# Tuning an antibody Fv against a Fundidesulfovibrio YCII-related protein

The target was a YCII-related domain-containing protein from Fundidesulfovibrio: MQADQTYLMLFEPNRPDFLQTMTDEERSVMTAHGAHCRELAAQGRVVLLGVCTDGAYGVLVFRAQSPEESRAFFEADPAVRAGIVTPRLHPFQVAMP

The starting binder was an antibody Fv: VH: QVQLVQSGAEVKKPGSSVKVSCKASGGTSITHGISWVRQAPGQGLEWMGWILTFFDVANYAQKFQGRVIITADESSNTAYMELNSLKSEDTAVYYCAKNHYKKIKKKNNNGLEMKTIWGQGTMVTVSS VL: DIVLTQTPLSLPVSLGDQASISCRSSQSLQNKYGITYLHWYLQKPGQSPKLLIYKVSNRASGVPDRFSGSGSGTDFTLKISRVEAEDLGVYFCSQETETMQLTFGAGTKLELK

A model of the two together, with the target as the first chain:
């Protein structure tokens, strides 16, 4: 049995005041990013999805069957591929729901 | 050319609700970062709230917390503002608006030009 | 809560006059990156507001050189060097917090004497 492991992904915008100053191109990428996260949620794999309202980070806590699978999600993310956020991916343990 | 087209005028009784739509046409998706602003007759502008649609996160002015719901439907490229428990003082023109930024070369504002797009406004009249 | 106080509320002018409108904030509008999101809009009767000046002093696209904005901290000014008929209407200042909450001034009506 491949046990699902939990991962933390942080999305740090590449410039100050990103949420306040998004271009239309960046908004389109963020729409695709949202769809990417919702697809993961439809598979029952999302523990938490959130955003700092001051724009510091987007936060995704999710399950994957292997480190390779978690990296594949990381590399496929439209916001990461477009280079508008800097992602950080870490193994993660939920202490409280 | 991106335009915001709002639903038509409404006449409502006190205690009821209104839901105003704001549809983008002519370009990019508009469901990201829509603000709602109202203007009572002869009065100034009053911000009601904002939505970040890629995470379905809304932020509301304190005055409207608990009465306003801002949503968006990406498939129809339409944002919505619903105001509940209407009172006569809610009589106003309701606007949707989008700020966006365009990259520019050699300008002293971090290389970004601000643009705004406002809907035509929706008159909501609350009377008995 | 941030309050923007505009003065004057009514500004009667003749065409060709210089006009000056003040917007004063209850607290500094400079954010943690040193940026000030203070904007100016013009609303003509029966129309939606239109952006004139963003981030204190930047003219929006298509806005004539006769419009200028200045200020810092809590004290901001919009100037029109030579008023034309198309400039008549209500001017609003606006600010945006780092959490994207907006505030508007009460407006200044620029009207003919």
């Amino acid at each position: 049995m491949q046990a699902d492991q939990t991962y933390l992904m942080l999305f740090e915008p590449n410039r100050p005041d990103f949420l306040q100053t998004m271009t239309d191109e960046e908004r389109s990428v963020m729409t695709a990013h949202g769809a990417h996260c919702r697809e993961l949620a439809a598979q029952g794999r999302v523990v938490l999805l959130g955003v700092c309202t001051d724009g510091a980070y987007g936060v995704l806590v999710f399950r994957a069957q292997s480190p390779e699978e978690s990296r594949a999600f990381f590399e496929a993310d439209p916001a990461v591929r477009a280079g508008i956020v800097t992602p950080r991916l870490h193994p993660f343990q939920v202490a409280m729901p | 050319q991106v335009q915001l087209v709002q639903s038509g005028a409404e006449v409502k009784k006190p205690g009821s609700s209104v839901k105003v739509s704001c549809k983008a046409s002519g370009g990019t998706s508009i469901t990201h970062g829509i603000s709602w602003v109202r203007q009572a007759p002869g009065q100034g502008l009053e911000w009601m709230g904002w939505i970040l649609t890629f995470f379905d996160v809304a932020n509301y002015a304190q005055k409207f917390q608990g009465r306003v719901i801002i949503t968006a439907d990406e498939s129809s490229n339409t944002a919505y503002m619903e105001l509940n428990s209407l009172k006569s003082e809610d009589t106003a023109v309701y606007y949707c608006a989008k700020n966006h930024y365009k990259k520019i070369k050699k300008k002293n504002n971090n290389g970004l030009e601000m643009k705004t797009i406002w809907g035509q406004g929706t008159m909501v009249t609350v009377s008995s | 809560d941030i309050v923007l106080t505009q003065t004057p509320l009514s500004l009667p002018v003749s065409l060709g006059d210089q006009a000056s409108i003040s917007c004063r904030s209850s607290q500094s509008l400079q954010n943690k990156y040193g940026i000030t999101y203070l904007h100016w809009y013009l609303q003509k009767p029966g129309q939606s507001p239109k952006l004139l000046i963003y981030k204190v002093s930047n003219r929006a696209s298509g806005v004539p050189d006769r419009f200028s904005g200045s200020g810092s901290g809590t004290d901001f000014t919009l100037k029109i060097s030579r008023v034309e008929a198309e400039d008549l209407g209500v001017y609003f200042c606006s600010q945006e917090t780092e959490t994207m909450q907006l505030t508007f001034g009460a407006g200044t009506k620029l009207e003919l004497k």

Binder residues are marked HC (heavy chain) or LC (light chain), and unmarked residues belong to the target. Numbering is sequential along each chain. All structures and binding effects here were computed, not measured.

The site combined a loop running from Pro16, a helical stretch carrying Asp24, Arg27, Met30 and His33, and a hydrophobic strand bearing Leu49 and Val51. The HC lay across the helix and strand, while the LC covered the region around Asp17 and Gln20.

## Trial 1: HC H32S + LC N31K

HC His32 lay against Arg27 and hydrogen-bonded to it and Thr31, while LC Asn31 hydrogen-bonded to Asp17. Together, the swaps lowered predicted affinity, so the starting design remained the running best.

HC Ser32 kept only a hydrogen bond to Arg27, and LC Lys31 found no lasting partner. Lost polar contacts on either chain could have been responsible.

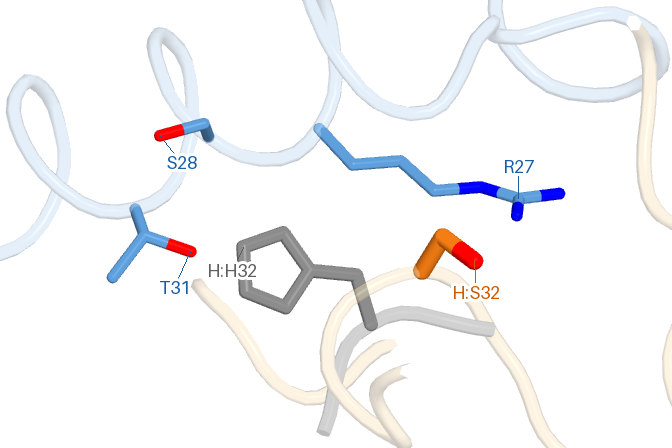
HC H32S is shown near Arg27 and Thr31, with the old side chain gray, the new one orange and target residues blue. The close-ups each come from a single predicted structure, whose polar contacts are dashed; a bond that most other predictions lack is treated as absent in the text.

## Trial 2: HC F55Y

HC Phe55, in CDR-H2, rested against His33, Leu49 and Val51. When introduced, the swap improved predicted binding and was carried forward.

HC Tyr55 kept those contacts, reached Gly50 and hydrogen-bonded to His33, although HC Val57 left Val51. The hydroxyl probably added a polar anchor without sacrificing the ring's packing.

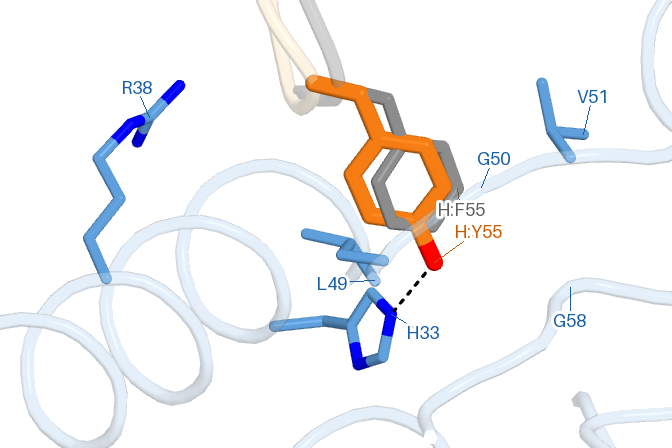
HC F55Y is shown with His33, Leu49, Gly50 and Val51.

## Trial 3: LC I35L

LC Ile35, in CDR-L1, only grazed Asp17. With this swap, the Fv was predicted to bind about as strongly, and the running best stood.

Leucine grazed Asp17 too, suggesting that side-chain branching mattered little at this edge.

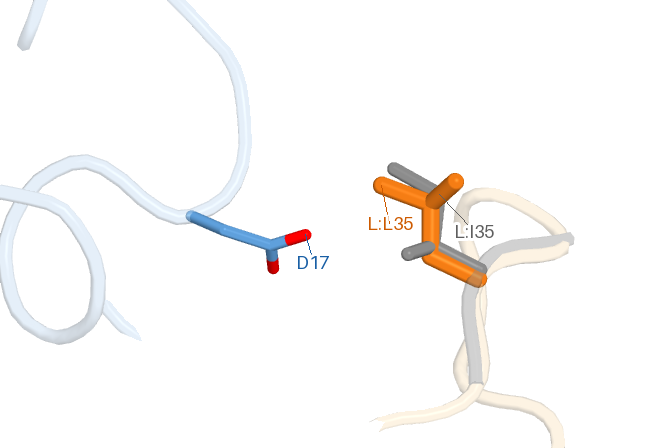
LC I35L is shown beside Asp17.

## Trial 4: HC F54L + HC Y101Q

HC Phe54, in CDR-H2, packed against Met22 and Met30, and HC Tyr101, in CDR-H3, against Thr21. Introducing the pair sharply lowered predicted binding.

HC Leu54 touched Met30 and His33 but lost Met22, while HC Gln101 still met Thr21. A salt bridge from LC Lys32 to Asp54 also disappeared. Aromatic rings pack well against methionine, so losing HC Phe54 was a plausible cause.

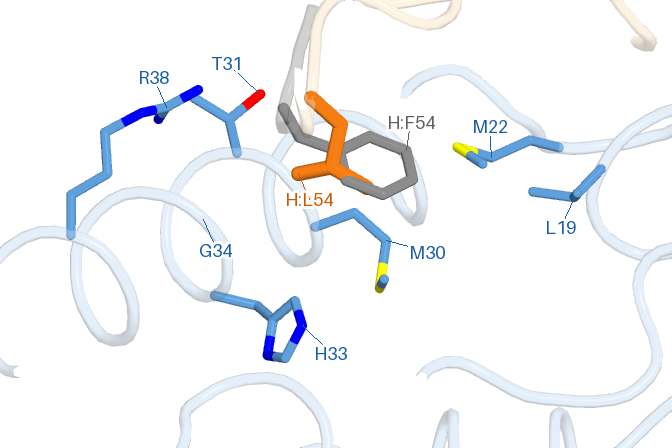
HC F54L is shown with Met22, Met30 and His33.

## Trial 5: HC F54A + LC E96W

HC Phe54 lay against both methionines, whereas LC Glu96, in CDR-L3, scarcely reached Gln20. Modelling placed the pair below the running best.

LC Trp96 packed against Gln20, but HC Ala54 lost Met22, and LC Asn31 and LC Tyr33 lost Asp17. Alanine may have left the hydrophobic patch underfilled.

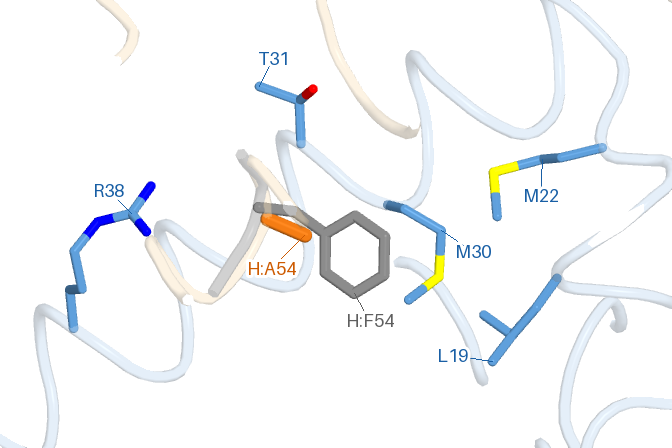
HC F54A is shown with Leu19, Met22 and Met30.

## Trial 6: HC T31Y + HC Y55F + HC Y101H + LC Y37I

HC Thr31 touched the target's Thr31, and HC Tyr101 touched Thr21. HC Tyr55 and LC Tyr37 hydrogen-bonded to His33 and Asp17, respectively. The combination reduced computed affinity.

Both hydrogen bonds vanished, while HC His101 kept Thr21. Gains such as HC Tyr31 against Arg27 and a salt bridge from LC Lys55 to Asp17 apparently did not compensate.

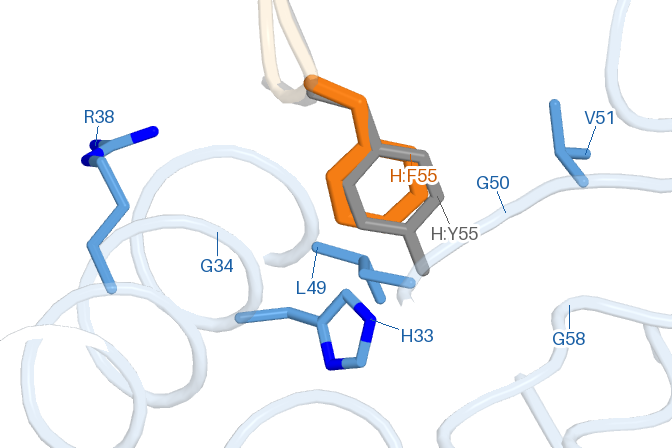
HC Y55F is shown with His33, Leu49 and Val51.

## Trial 7: HC T28P + HC Y101L

HC Thr28, in CDR-H1, brushed Asp24, and HC Tyr101 rested on Thr21. Once introduced, these swaps impaired predicted binding.

HC Leu101 retained Thr21, and HC Pro28 brushed Arg27. Contacts formed elsewhere, but HC His32 lost its backbone hydrogen bond to Arg27, perhaps because proline constrained the loop.

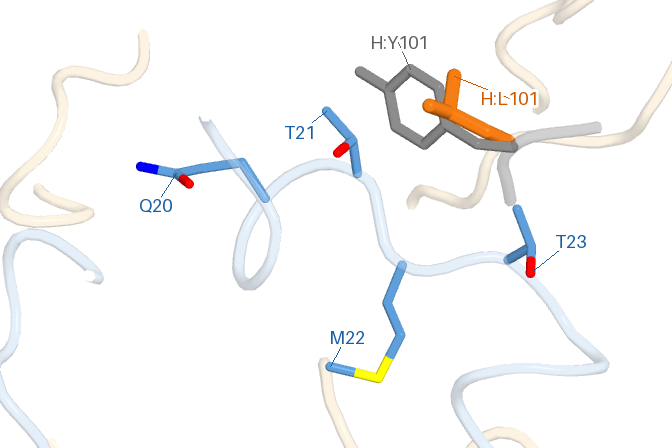
HC Y101L is shown with Gln20, Thr21 and Met22.

## Trial 8: HC H32V + HC F54I + HC K103L + LC Y37F

HC His32 hydrogen-bonded to the Leu19 backbone, and LC Tyr37 to Asp17. HC Phe54 covered both methionines, and HC Lys103 skimmed Thr23. So edited, the Fv was expected to bind far less strongly.

HC Val32 and LC Phe37 kept their packing but lost those bonds, HC Ile54 lost Met22, and HC Leu103 had no stable contact. Hydrophobic replacements seemingly preserved proximity at the expense of specific interactions.

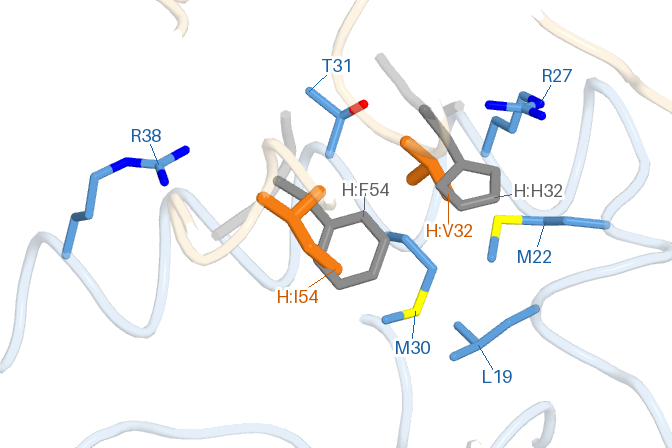
HC F54I + HC H32V are shown with Leu19, Met22, Arg27 and Met30.

## Trial 9: HC T31V + LC I35L + LC Y37L + LC E96D

HC Thr31 touched the target's Thr31, and LC Tyr37 engaged Asp17, Gln20 and Thr21. LC Ile35 and LC Glu96 grazed Asp17 and Gln20, respectively. Introducing the set left predicted binding roughly intact, and it was not retained.

HC Val31 lost contact, LC Leu37 kept only Gln20, and LC Asp96 stayed peripheral. New contacts from LC Leu35 to Pro16, and from LC Thr99 to Leu19 and Gln20, may have offset the losses.

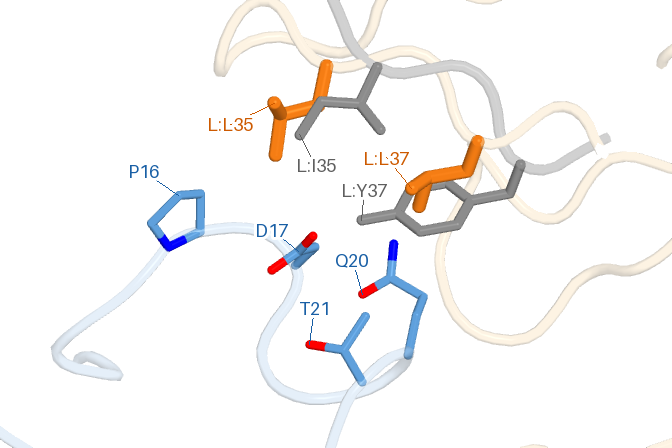
LC Y37L + LC I35L are shown with Pro16, Asp17, Gln20 and Thr21.

## Trial 10: HC H32G + HC Y101H

HC His32 engaged Leu19, Met22 and Arg27, while HC Tyr101 met Thr21. The prediction put this pair above the running best, and both swaps were kept.

HC Gly32 hardly touched the target, and HC His101 retained Thr21. HC Thr31 gained packing against Arg27, while LC Tyr37 left Gln20. The contacts did not clearly explain the gain, though glycine may have let CDR-H1 settle against the helix.

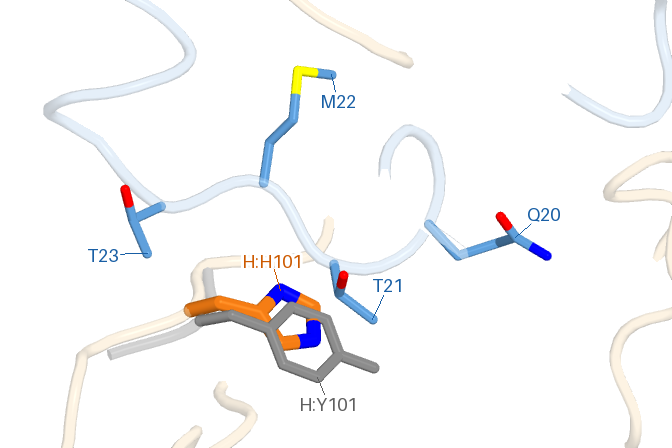
HC Y101H is shown with Gln20, Thr21 and Met22.

## Trial 11: HC L52T + LC Y33H

HC Leu52 contacted Leu19 and Val51, and LC Tyr33 lay over Pro16 and Asp17. The effect of the swaps was lower predicted affinity.

HC Thr52 made no lasting contact, and LC His33 kept only Pro16. The smaller, more polar side chains probably covered these surfaces less well.

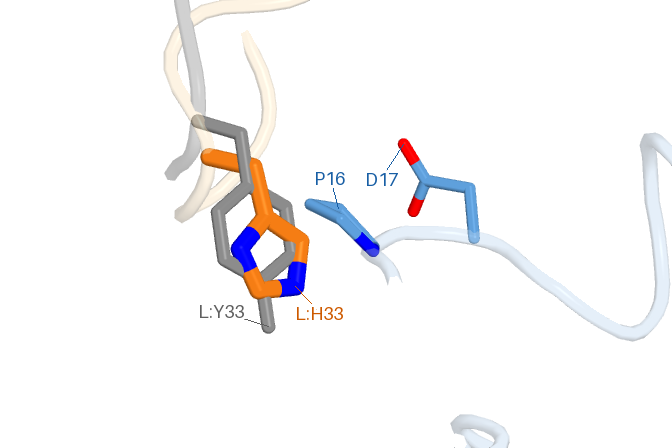
LC Y33H is shown with Pro16 and Asp17.

## Trial 12: HC T31S + LC M100P

HC Thr31 packed against and hydrogen-bonded to the target's Arg27 and Thr31, while LC Met100 touched Leu19 and Gln20. When introduced, the pair had little effect on predicted binding and was not kept.

HC Ser31 preserved the hydrogen bonds, suggesting that threonine's methyl group was dispensable. LC Pro100 merely brushed Thr53, and the contacts did not explain why its lost packing was tolerated.

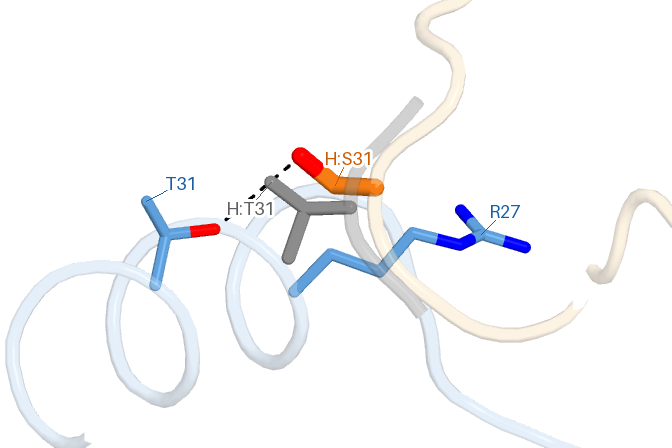
HC T31S is shown with the target's Arg27 and Thr31.

## Trial 13: HC G33I + HC K98R + HC N99S + LC E98P

HC Gly33 grazed Met22 and Arg27. HC Lys98 sat near the similarly charged Arg27, to which the HC Asn99 backbone hydrogen-bonded. LC Glu98 skimmed Gln20, Thr53 and Asp54. With these swaps, the Fv was predicted to bind far more strongly, and all were carried forward.

HC Ile33 packed against Leu19, and HC Arg98 against Arg27 despite their like charges. HC Ser99 and LC Pro98 made only glancing contacts. HC Thr31, HC Trp50 and HC Phe54 gained packing against Met30, Thr53 and His33, respectively. Broader packing plausibly outweighed losses that included the salt bridge from HC Glu74 to Arg38, but no single swap could be credited.

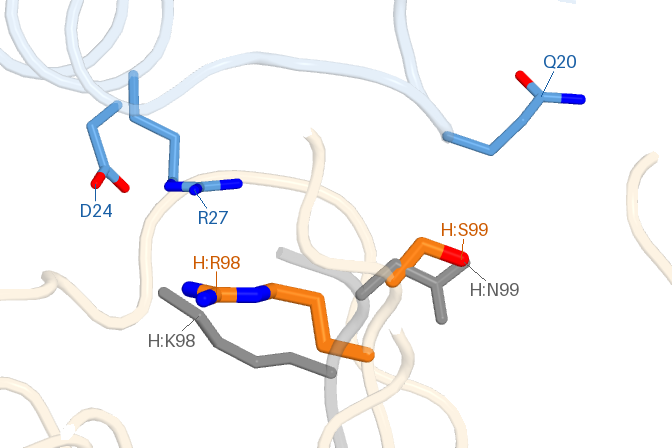
HC K98R + HC N99S are shown with Gln20, Asp24 and Arg27.

## Trial 14: HC G32I

HC Gly32 only brushed Met22. Introducing isoleucine greatly lowered predicted binding.

HC Ile32 packed against Met22 and Arg27, but HC Thr31 lost its packing against Arg27 and Met30, and HC Phe54 lost His33. The added bulk probably displaced neighbours from the helix.

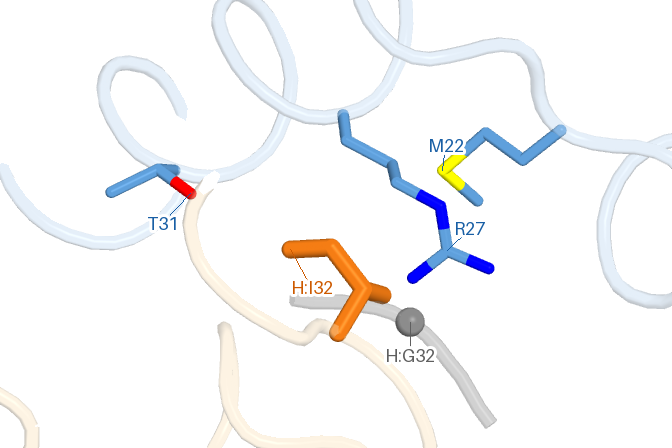
HC G32I is shown with Met22, Arg27 and Thr31.

## Trial 15: HC L52W + HC H100S + HC L112I + LC I35Y

HC Leu52 rested on Val51. HC His100 grazed Asp24 and Arg27, HC Leu112 skimmed the region around Thr21, and LC Ile35 had no stable partner. Modelling placed the set far below the running best.

HC Trp52 added Leu19, HC Ser100 hydrogen-bonded to Asp24, HC Ile112 packed against Thr21, and LC Tyr35 brushed Pro16 and Asp17. However, HC Thr31 lost its helix packing and HC Phe54 lost Leu19, possibly through crowding by tryptophan.

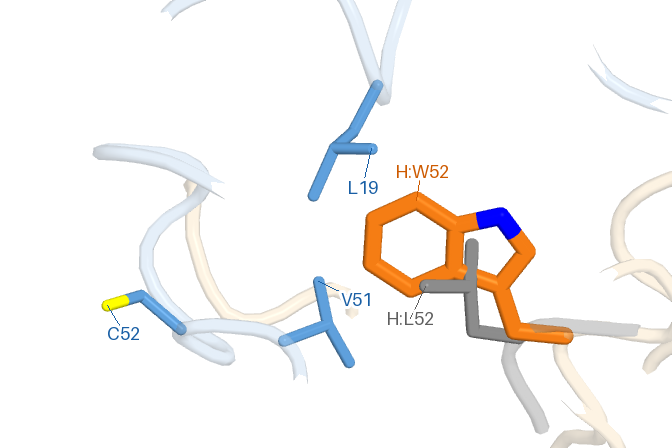
HC L52W is shown with Leu19, Val51 and Cys52.

## Trial 16: HC G32D + HC F54L

HC Gly32 skimmed Met22, while HC Phe54 spanned Leu19, Met30 and His33. These swaps cut predicted affinity steeply.

HC Asp32 formed a salt bridge with Arg27, but HC Arg98 lost its packing there, and HC Leu54 lost Leu19. The new charge pair may have competed with a more favorable arrangement.

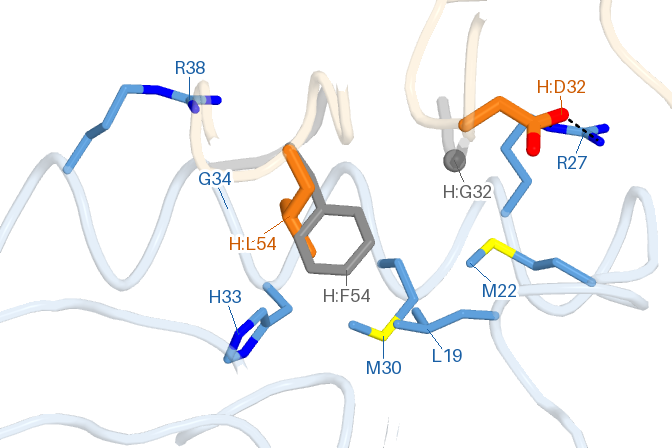
HC F54L + HC G32D are shown with Leu19, Arg27, Met30 and His33.

## Trial 17: HC F54L + HC Y55F

HC Phe54 contacted Leu19, Met30 and His33, while HC Tyr55 hydrogen-bonded to His33 and covered Leu49 through Val51. When introduced together, the swaps impaired predicted binding.

Both new residues touched Gly34 and lost His33. HC Leu54 also lost Leu19, and HC Phe55 traded Gly50 and Val51 for Cys37. The missing hydroxyl likely contributed, consistent with trial 2.

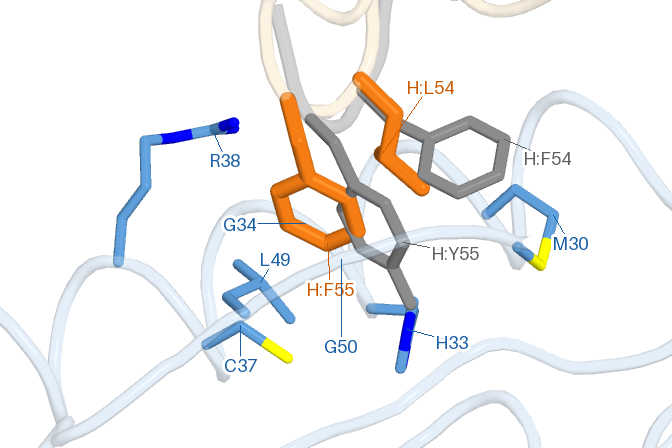
HC Y55F + HC F54L are shown with Met30, His33, Gly34, Cys37 and Leu49.

## The final design and what the target favored

The overall best came from trial 13 and was predicted to bind far better than the start. It carried HC H32G + HC G33I + HC F55Y + HC K98R + HC N99S + HC Y101H + LC E98P.

Final sequence: VH: QVQLVQSGAEVKKPGSSVKVSCKASGGTSITGIISWVRQAPGQGLEWMGWILTFYDVANYAQKFQGRVIITADESSNTAYMELNSLKSEDTAVYYCARSHHKKIKKKNNNGLEMKTIWGQGTMVTVSS VL: DIVLTQTPLSLPVSLGDQASISCRSSQSLQNKYGITYLHWYLQKPGQSPKLLIYKVSNRASGVPDRFSGSGSGTDFTLKISRVEAEDLGVYFCSQETPTMQLTFGAGTKLELK

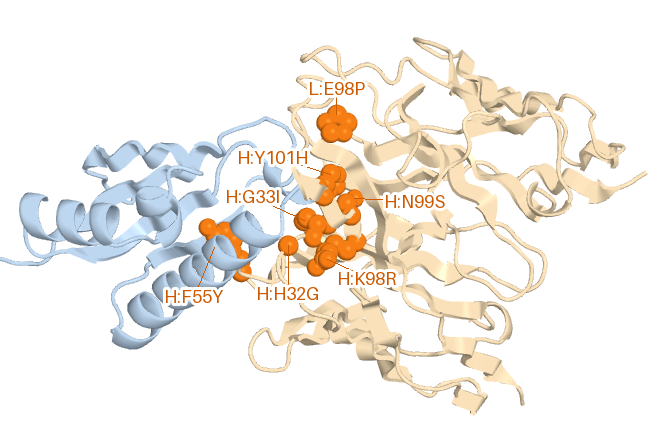
The final complex is shown with the target pale blue, the binder pale orange and side chains that differ from the start as orange spheres.

The predictions favored an aromatic pair in CDR-H2. HC Tyr55, the only gain traced to a single swap, covered the strand and hydrogen-bonded to His33. HC Phe54 spanned Leu19, Met30 and His33, and every design replacing it fared worse, though always alongside other swaps. Nearby, medium-sized HC Leu52 fared better than combinations containing threonine or tryptophan there.

In CDR-H1, the predictions favored HC Gly32, with a small hydroxyl-bearing residue at HC position 31. HC Ile33 against Leu19 and HC Arg98 against Arg27 were supported as part of a group. LC Tyr33, LC Tyr37 and LC Lys55 held the Pro16 and Asp17 edge, where some change was tolerated.

The predictions argued against bulk at HC position 32, smaller aliphatic residues at HC position 54 and removal of the HC Tyr55 hydroxyl. A new contact was a poor guide by itself, because its neighbours could lose their packing as it formed.